# Antibody Fv variants against an RNA-binding protein

Target, an RNA-binding protein or one domain of it: MVKPSGFLNEHLDEKVELLLKDGSTIEGTLIGYDDHMNLVLEDSEEKKKDKHRRIGTIVLRGNNVVTINPA

Starting Fv, numbered sequentially along each chain: VH: EVQLVESGGGLVQPGGSLRLSCAASGFTFSEYYIHWVRQAPGKGLEWVASIRTVKSKIYYADSVKGRFTISADTSKNTAYLQMNSLRAEDTAVYYCARAAKLGLAHTLAYWGQGTLVTVSS VL: DIQMTQSPSSLSASVGDRVTITCRASQSDIFTLAWYQQKPGKAPKLLIYSGTNLASGVPSRFSGSRSGTDFTLTISSLQPEDFATYYCQQSKSGRLTFGQGTKVEIK

Predicted structure:
């Protein structure tokens, strides 16, 4: 069985790109995660249509994330 | 059971070199960072270097960059700290350490016993 | 790098006292704060991770809290075995920084 936590471990301290349920994307450095796929990102930037903002260190609830890609 | 055992400490003259080893067991070595943390006599803790063989991630403290090299041999479950151009201020007990969980990579739950390095004329 | 300023540098207290130790970060963008206990001649022991979470096997008299850039370790009722030096530690961009340490002595 393929486990998503293996992907998260492989990309610790690397930039990832997240697609959220509201259609926005977040790009940040993955620095932590738990068994519920909640994520901690640092140096994060939110992209929403034509708008960008820096949001620093964040905790993301796993159930808001649609896809996770290497950046 | 997770175990970390440091070795290779000793007395060395200024300008000399020494290689420390951190022998690991009880976990999948390549998946975790191995951290080196030192403590000079009567002083606090100072992070030195970290390595994770997955994706070849290596970090150094500024105080040792260019003089120390961290490496690992996954087939032996061992990390190494090659210390060159040693100075008196490098005198310390050197610990190796690992995180409690994969998702808490920089929080140090498992520590070895430490190995003493003395840099003295 | 983020500076961690720990206070006090030492304190003396009686068994049963409530003890607090503070670690101030130079930046507010900190998530990974940990607390360690170290007894003489021994390696450090993890007490608290991510600011407030108790590590496995650590007595419930230890707790961590945060207010802005100030992180606090509290021992609710000091025991004789709590005589030790305590360190905070954070990480950012793969680099780790420890506070200077707080020595707790029992009267």
């Amino acid at each position: 069985m393929v486990k998503p936590s293996g992907f998260l471990n492989e990309h610790l301290d690397e930039k990832v790109e997240l697609l959220l349920k509201d259609g926005s994307t977040i790009e940040g450095t993955l620095i932590g995660y738990d068994d519920h796929m909640n994520l901690v990102l640092e140096d994060s930037e939110e992209k929403k249509k034509d708008k960008h903002r820096r949001i620093g260190t964040i905790v993301l609830r796993g159930n808001n994330v649609v896809t996770i890609n290497p950046a | 059971e997770v175990q970390l055992v440091e070795s290779g400490g000793g007395l060395v003259q200024p300008g000399g070199s020494l290689r420390l080893s951190c022998a690991a067991s009880g976990f999948t070595f390549s998946e975790y960072y191995i951290h080196w943390v030192r403590q000079a006599p009567g002083k606090g803790l100072e992070w030195v270097a970290s390595i994770r063989t997955v994706k070849s991630k290596i970090y150094y403290a500024d105080s040792v960059k260019g003089r120390f090299t961290i490496s690992a041999d996954t087939s032996k479950n061992t990390a190494y700290l090659q210390m060159n151009s040693l100075r008196a201020e490098d005198t310390a007990v050197y610990y190796c350490a690992r995180a409690a969980k994969l998702g808490l990579a920089h929080t140090l739950a498992y520590w070895g016993q430490g190995t003493l390095v003395t840099v003295s004329s | 790098d983020i500076q961690m300023t720990q206070s006090p540098s030492s304190l003396s207290a009686s068994v049963g006292d409530r003890v607090t130790i503070t670690c101030r970060a130079s930046q507010s963008d900190i998530f990974t704060l940990a607390w360690y206990q170290q007894k003489p001649g021994k390696a450090p022991k993890l007490l608290i991770y991510s600011g407030t979470n108790l590590a496995s096997g650590v007595p419930s008299r230890f707790s961590g809290s945060r207010s802005g850039t100030d992180f606090t370790l509290t021992i609710s009722s000091l025991q004789p075995e709590d005589f030790a030096t305590y360190y905070c530690q954070q990480s950012k961009s793969g680099r780790l920084t420890f506070g200077q340490g707080t020595k707790v002595e029992i009267k």

All structures and outcomes here were computed rather than measured.

## 1. VL Asp29→Leu and Ser93→Thr

VL Asp29 in CDR-L1 hydrogen-bonded to target Thr57 but lay near the like-charged Asp43. VL Ser93 in CDR-L3 made a backbone hydrogen bond to target Glu42.

Predicted binding resembled that of the starting design, which was retained. Leu29 only rested against Thr57, while Thr93 kept the backbone bond. Relief of charge repulsion may have offset the lost hydrogen bonds.

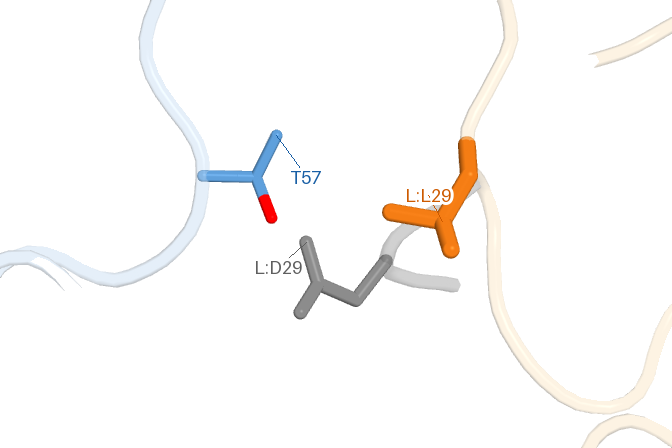
VL Asp29→Leu by target Thr57, with the old binder overlaid on the new pose (old side chain gray, new orange, target blue). Throughout, dashed lines are the polar contacts of just the one model drawn; the text counts only contacts that most of the models share.

## 2. VH Arg52→Lys and VL Ser93→His

VH Arg52 in CDR-H2 packed and hydrogen-bonded against Asn9 in the target's helix. VL Ser93 held target Glu42 through its backbone.

All told, the variant was predicted to bind more strongly and became the best design so far. Lys52 kept the hydrogen bonds to Asn9. His93 added packing and a hydrogen bond to target Asp43, which lost its salt bridge to VL Lys92. Histidine's longer reach may have helped, though neither change was tested alone.

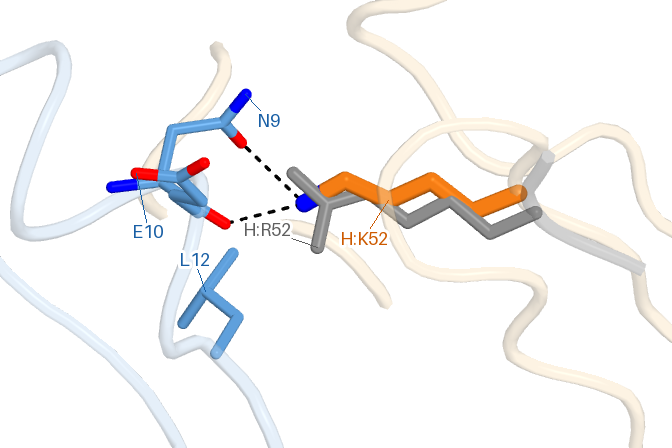
VH Arg52→Lys with target Asn9, Glu10 and Leu12.

## 3. VH Gly103→Phe and VL Phe31→Arg

VH Gly103 in CDR-H3 paired backbone to backbone with target Tyr33. VL Phe31 in CDR-L1 lay on the target's strand residues Val40 and Val59.

Of the two designs, the best so far was by far the better predicted binder and was retained. Phe103 spread over target Tyr33, Asp34, Asn38, Val40 and Val59, while Arg31 touched Thr57 and Val59. Placing a charge beside these valines may have been costly, or the ring may have fitted poorly despite its added contacts.

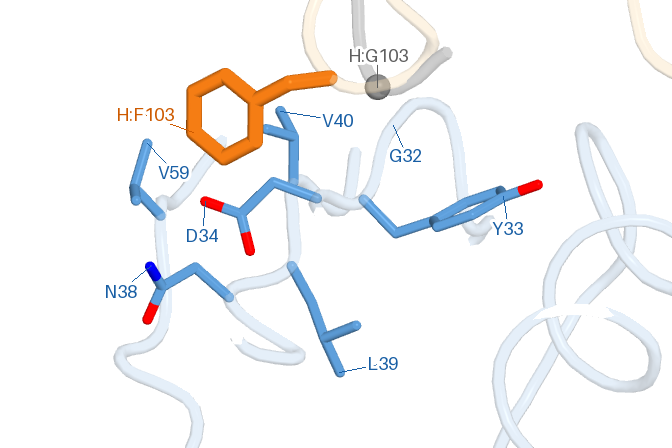
VH Gly103→Phe among target Tyr33, Asp34, Asn38, Val40 and Val59, with the old binder overlaid.

## 4. VH Tyr33→Arg, VH His106→Phe and VL Phe31→Tyr

VH Tyr33 in CDR-H1 and His106 in CDR-H3 both hydrogen-bonded to Asp13 on a target strand. VL Phe31 covered target Val40 and Val59.

The modelled effect on binding was unfavorable, and the changes were dropped. Arg33 formed a salt bridge with Asp13 and Tyr31 kept the valine contacts, but VH Lys57 lost its bridge to target Glu14. Phe106 pressed on Asp13 without being able to hydrogen-bond, probably a poor match for a carboxylate.

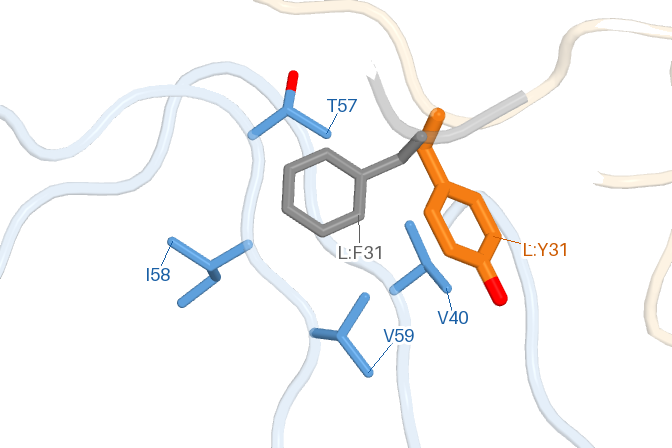
VL Phe31→Tyr with target Val40, Thr57 and Val59.

## 5. VH Tyr33→Asn, VL Phe31→Leu and VL Gly94→Leu

VH Tyr33 hydrogen-bonded to target Asp13, which VL Gly94 in CDR-L3 only grazed. VL Phe31 sat on target Val40 and Val59.

Compared with the best design so far, these changes produced far looser predicted binding and were discarded. The complex could not be modelled reliably, so contacts offered no explanation.

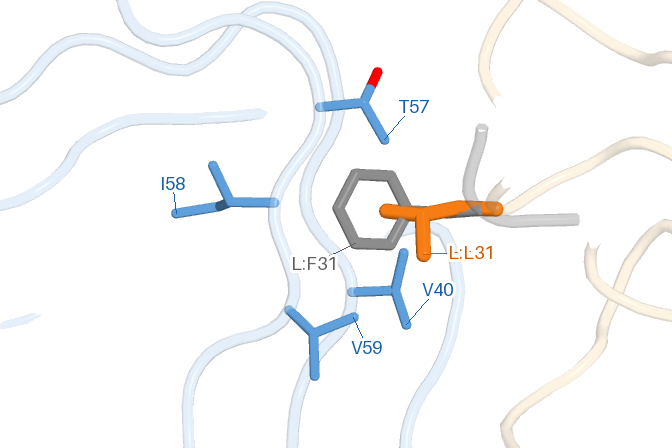
VL Phe31→Leu with target Val40, Thr57 and Val59.

## 6. VH Val54→Ile and Gly103→Ala

VH Val54 in CDR-H2 rested on Glu10 in the target's helix, and VH Gly103 bonded to the backbone of target Tyr33.

Predicted binding trailed that of the best design so far, so neither change was kept. Ile54 still touched Glu10, but Ala103 lost the backbone bond and merely brushed target Gly32 and Tyr33. Losing that bond without gaining packing plausibly hurt.

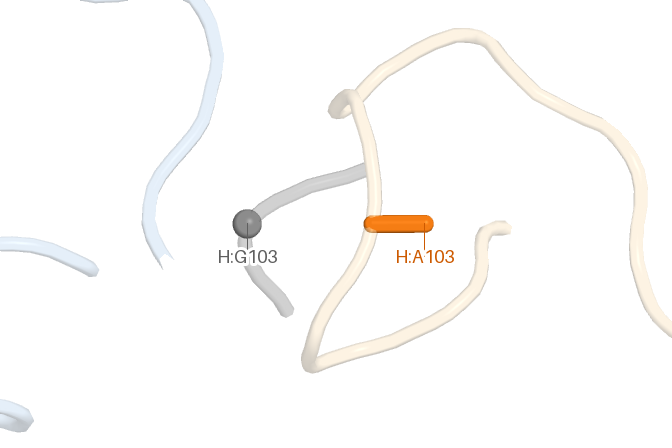
VH Gly103→Ala with the old binder overlaid and no target residue close enough to draw.

## 7. VH Lys101→Gln and His106→Arg

In CDR-H3, VH Lys101 had no lasting contact with the target, while His106 hydrogen-bonded to target Asp13.

Overall, the variant was expected to bind more strongly and became the best design so far. Gln101 stayed clear of the target, and Arg106 formed a salt bridge with Asp13. That charge pairing was the likelier source of the gain, although the changes were not separated.

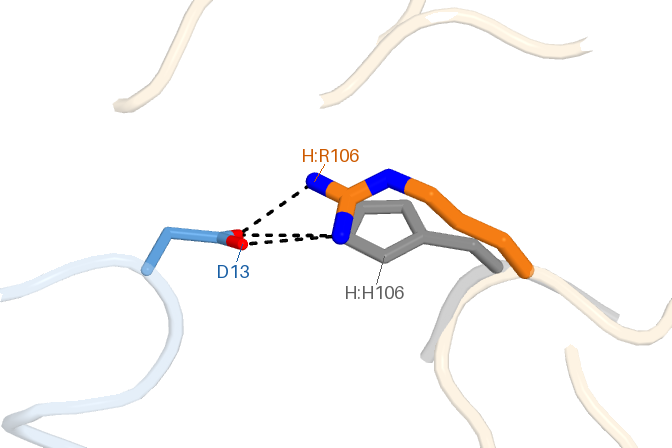
VH His106→Arg with target Asp13.

## 8. VH Ala105→Val and VL His93→Tyr

VH Ala105 in CDR-H3 skimmed target Leu12. VL His93 packed and hydrogen-bonded against target Glu42 and Asp43.

The better predicted binder of the pair was the best design so far, which stayed. Val105 gained packing on Leu12, while Tyr93 held Glu42 but let go of Asp43. The lost polar contact may have outweighed the added hydrophobic one.

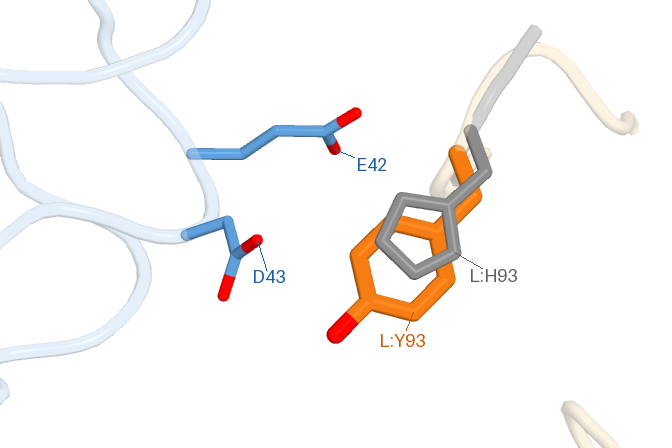
VL His93→Tyr with target Glu42 and Asp43.

## 9. VH Leu102→Ile and Gly103→Pro

VH Leu102 in CDR-H3 lightly touched target Asn9, Leu12 and Tyr33. VH Gly103 paired with the Tyr33 backbone.

The computed effect on binding was strongly unfavorable, and both changes were dropped. Ile102 made no stable contact, while Pro103 kept the backbone bond. The contacts explained little, though a β-branched residue next to proline may have strained the loop.

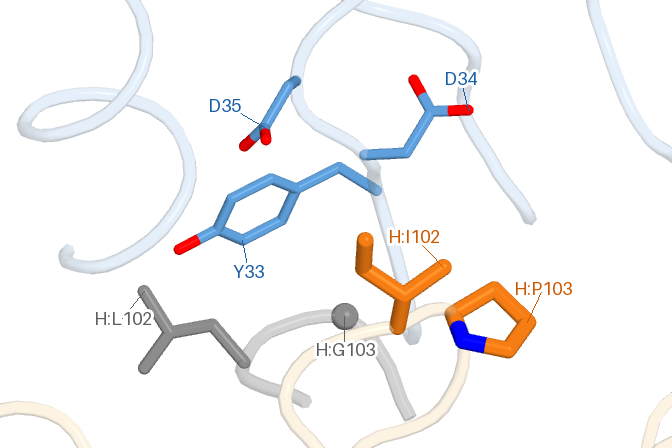
VH Gly103→Pro and Leu102→Ile near target Tyr33, Asp34 and Asp35, with the old binder overlaid.

## 10. VH Tyr33→His and Leu102→Phe

VH Tyr33 packed and hydrogen-bonded against target Asp13. VH Leu102 grazed target Asn9, Leu12 and Tyr33.

These changes gave much looser predicted binding than the best design so far and were discarded. His33 kept the Asp13 bond and touched Leu12, while Phe102 bonded to the target Tyr33 backbone and lay against Asp34. VH Lys52 left Asn9 for target Glu10, Leu12 and Glu14, suggesting that the hold on the helix had been disturbed.

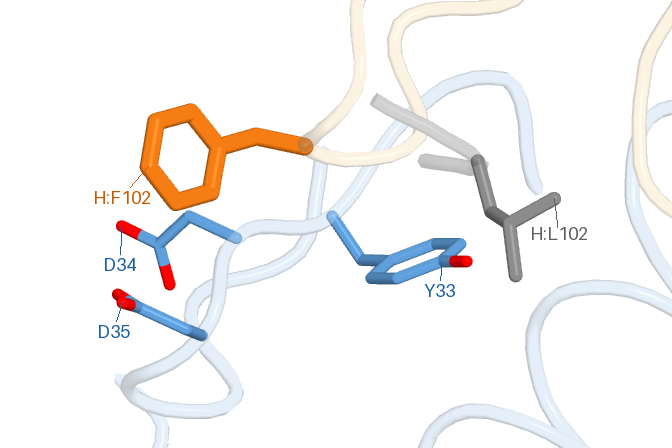
VH Leu102→Phe near target Tyr33, Asp34 and Asp35, with the old binder overlaid.

## 11. VL Phe31→Tyr

In the best design so far, VL Phe31 rested on Thr57 in a target loop.

Modelled binding resembled that of the best design so far, and Phe31 stayed. Tyr31 lay on target Val40 and Val59, and its hydroxyl made no hydrogen bond. This neutral result suggested that the VH changes caused the loss in variant 4, though the background differed.

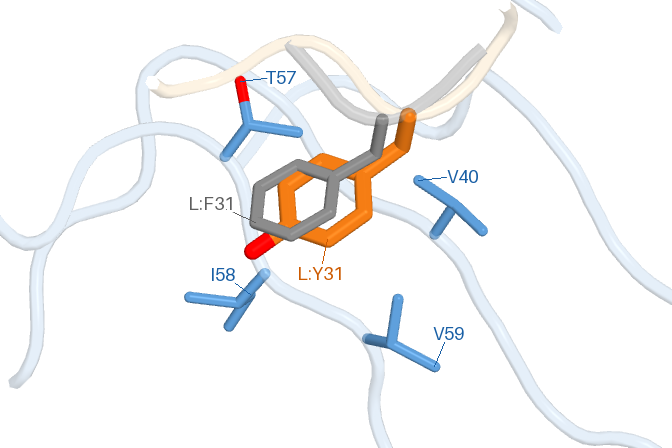
VL Phe31→Tyr with target Val40, Thr57 and Val59.

## 12. VH Tyr33→Phe, VH Gly103→Ile and VL Phe31→Ala

VH Tyr33 hydrogen-bonded to target Asp13, VH Gly103 paired with the target Tyr33 backbone, and VL Phe31 touched target Thr57.

Taken together, the changes were predicted to strengthen binding, making this the best design so far. Phe33 gave up the hydrogen bond but packed on target Leu12 and Asp13. Ile103 kept the backbone bond and nestled against target Tyr33, Asp34, Asn38, Leu39 and Val40, while Ala31 hardly reached Thr57. Isoleucine probably suited this partly hydrophobic patch, perhaps with room freed by Ala31, but no single change could be credited.

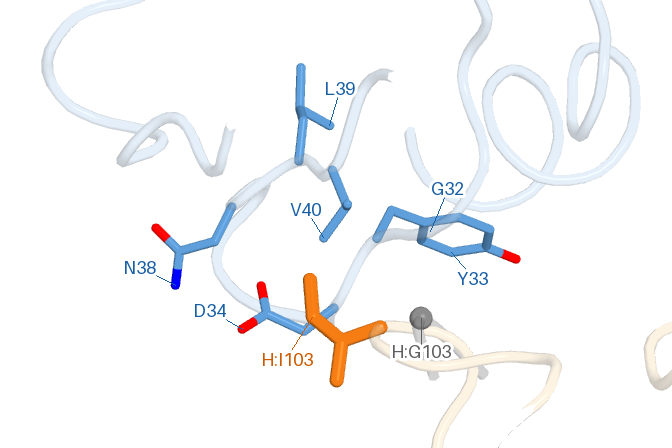
VH Gly103→Ile among target Tyr33, Asp34, Asn38, Leu39 and Val40, with the old binder overlaid.

## 13. VH Tyr59→Leu and Arg106→Ser

Both residues held target Asp13, VH Tyr59 in CDR-H2 by a hydrogen bond and VH Arg106 by a salt bridge.

The best design so far was much the better predicted binder and was retained. The variant yielded no trustworthy pose. Leucine cannot hydrogen-bond through its side chain and serine is short and uncharged, so Asp13 probably lost both partners.

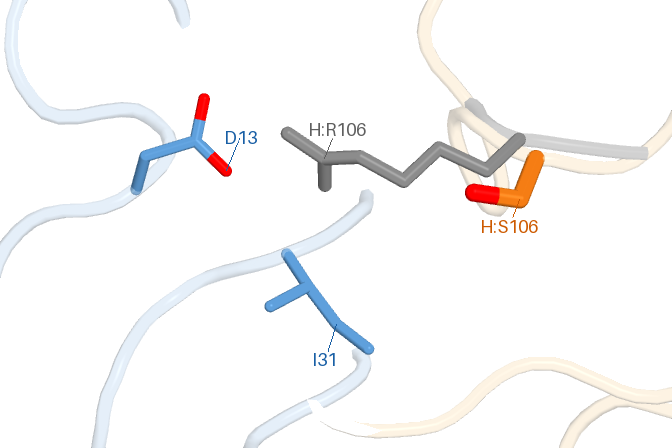
VH Arg106→Ser with target Asp13 and Ile31.

## 14. VH Lys57→Arg and VL Asp29→Asn

VH Lys57 in CDR-H2 lay against target Asp13 and formed a salt bridge with Glu14. VL Asp29 bonded to the target Thr57 backbone, close to Asp43.

The predicted effect on binding was sharply unfavorable, and neither change was kept. Arg57 retained the bridge and reached the backbone of target Glu10 and Leu12, while Asn29 only packed on Thr57. VH Glu31 lost target Asn9 and VH Phe33 lost Asp13, so the bulkier arginine may have unsettled CDR-H1.

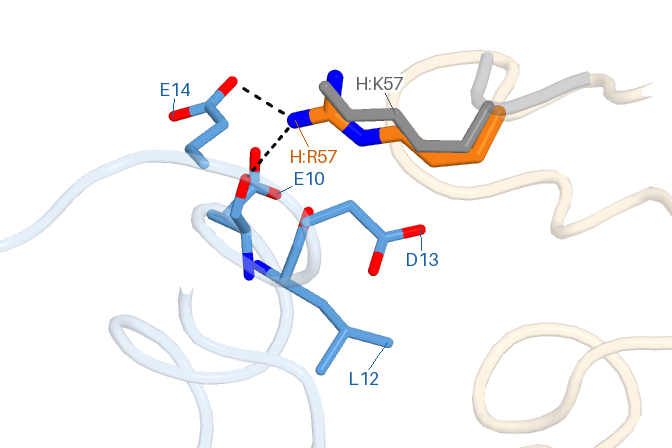
VH Lys57→Arg with target Glu10, Leu12, Asp13 and Glu14.

## 15. VH Phe33→Thr and Leu102→Tyr

VH Phe33 covered target Leu12 and Asp13. VH Leu102 packed on target Tyr33 and bonded to its backbone.

The changes produced far looser modelled binding than the best design so far and were dropped. The pose shifted: Thr33 scarcely reached Asp13, Tyr102 moved to target Asp34 and Asp35, and VH Lys52 again left target Asn9. The echo of variant 10 suggested that a ring fits poorly at VH 102, though both variants also changed VH 33.

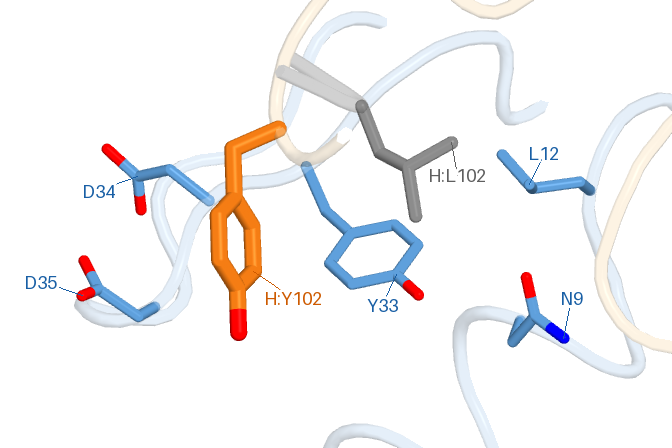
VH Leu102→Tyr with target Asn9, Leu12, Tyr33, Asp34 and Asp35.

## 16. VH Phe33→Asn and Lys52→Asn

VH Phe33 packed on target Leu12 and Asp13. VH Lys52 touched Leu12 and hydrogen-bonded to target Asn9.

All told, the variant was predicted to bind far more weakly and was discarded. Both asparagines made only glancing contact, probably being too short to replace the ring's packing and the lysine's hydrogen bonds.

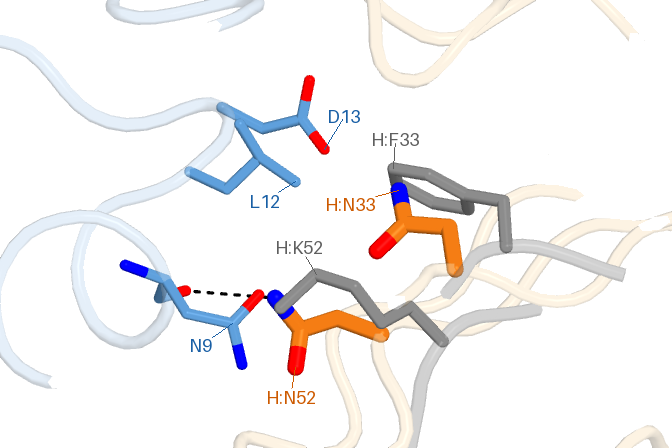
VH Lys52→Asn and Phe33→Asn with target Asn9, Leu12 and Asp13.

## 17. VL Ala31→Thr

VL Ala31 only brushed target Thr57.

The better predicted binder was the variant, and the change was kept. Thr31 packed on Thr57, and VL His93 gained packing on target Glu42. Threonine probably filled a small gap left by alanine.

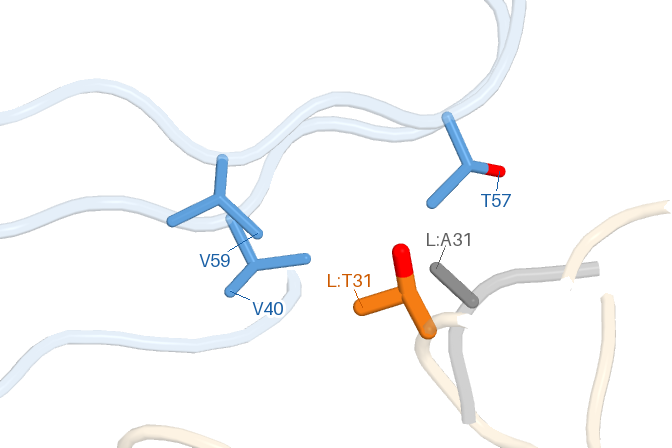
VL Ala31→Thr with target Val40, Thr57 and Val59.

## Final design and what the predictions favor

Variant 17 was the best overall, with a confidently modelled interface and far better predicted binding than the start. It carried VH Tyr33→Phe, Arg52→Lys, Lys101→Gln, Gly103→Ile and His106→Arg, plus VL Phe31→Thr and Ser93→His.

Final sequence: VH: EVQLVESGGGLVQPGGSLRLSCAASGFTFSEYFIHWVRQAPGKGLEWVASIKTVKSKIYYADSVKGRFTISADTSKNTAYLQMNSLRAEDTAVYYCARAAQLILARTLAYWGQGTLVTVSS VL: DIQMTQSPSSLSASVGDRVTITCRASQSDITTLAWYQQKPGKAPKLLIYSGTNLASGVPSRFSGSRSGTDFTLTISSLQPEDFATYYCQQSKHGRLTFGQGTKVEIK

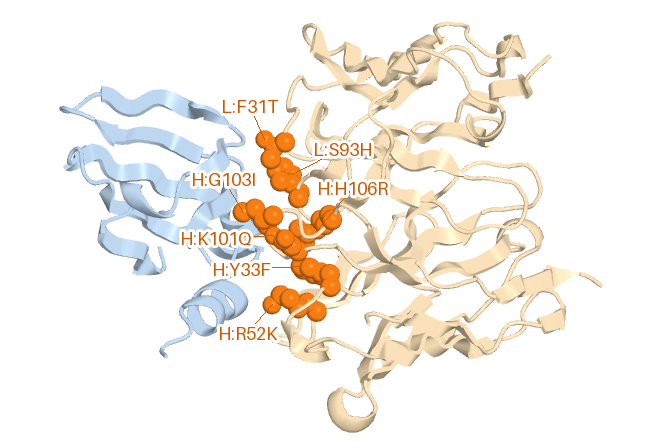
The final complex, with the target pale blue, the binder pale orange and side chains that differ from the start as orange spheres.

The predictions favored positive charges and hydrogen-bond donors at the target's acidic residues: VH Arg106 and Tyr59 at Asp13, VH Lys57 at Glu14, and VL His93 at Glu42 and Asp43. They also favored a long donor, VH Lys52, at target Asn9, with the ring of VH Phe33 over Leu12.

At target Tyr33, they favored backbone pairing by VH Leu102 and Ile103, with the isoleucine packed toward Leu39 and Val40. Beside it, small, uncharged VL Thr31 suited target Thr57.

Most changes were tested in groups, so the cautions are tentative. The predictions argued against stripping Asp13 of its polar partners, placing polar residues other than tyrosine at VH 33, shortening VH 52, and putting arginine at VH 57 or VL 31. They also disfavored aromatic rings at VH 102 and alanine, proline or phenylalanine at VH 103.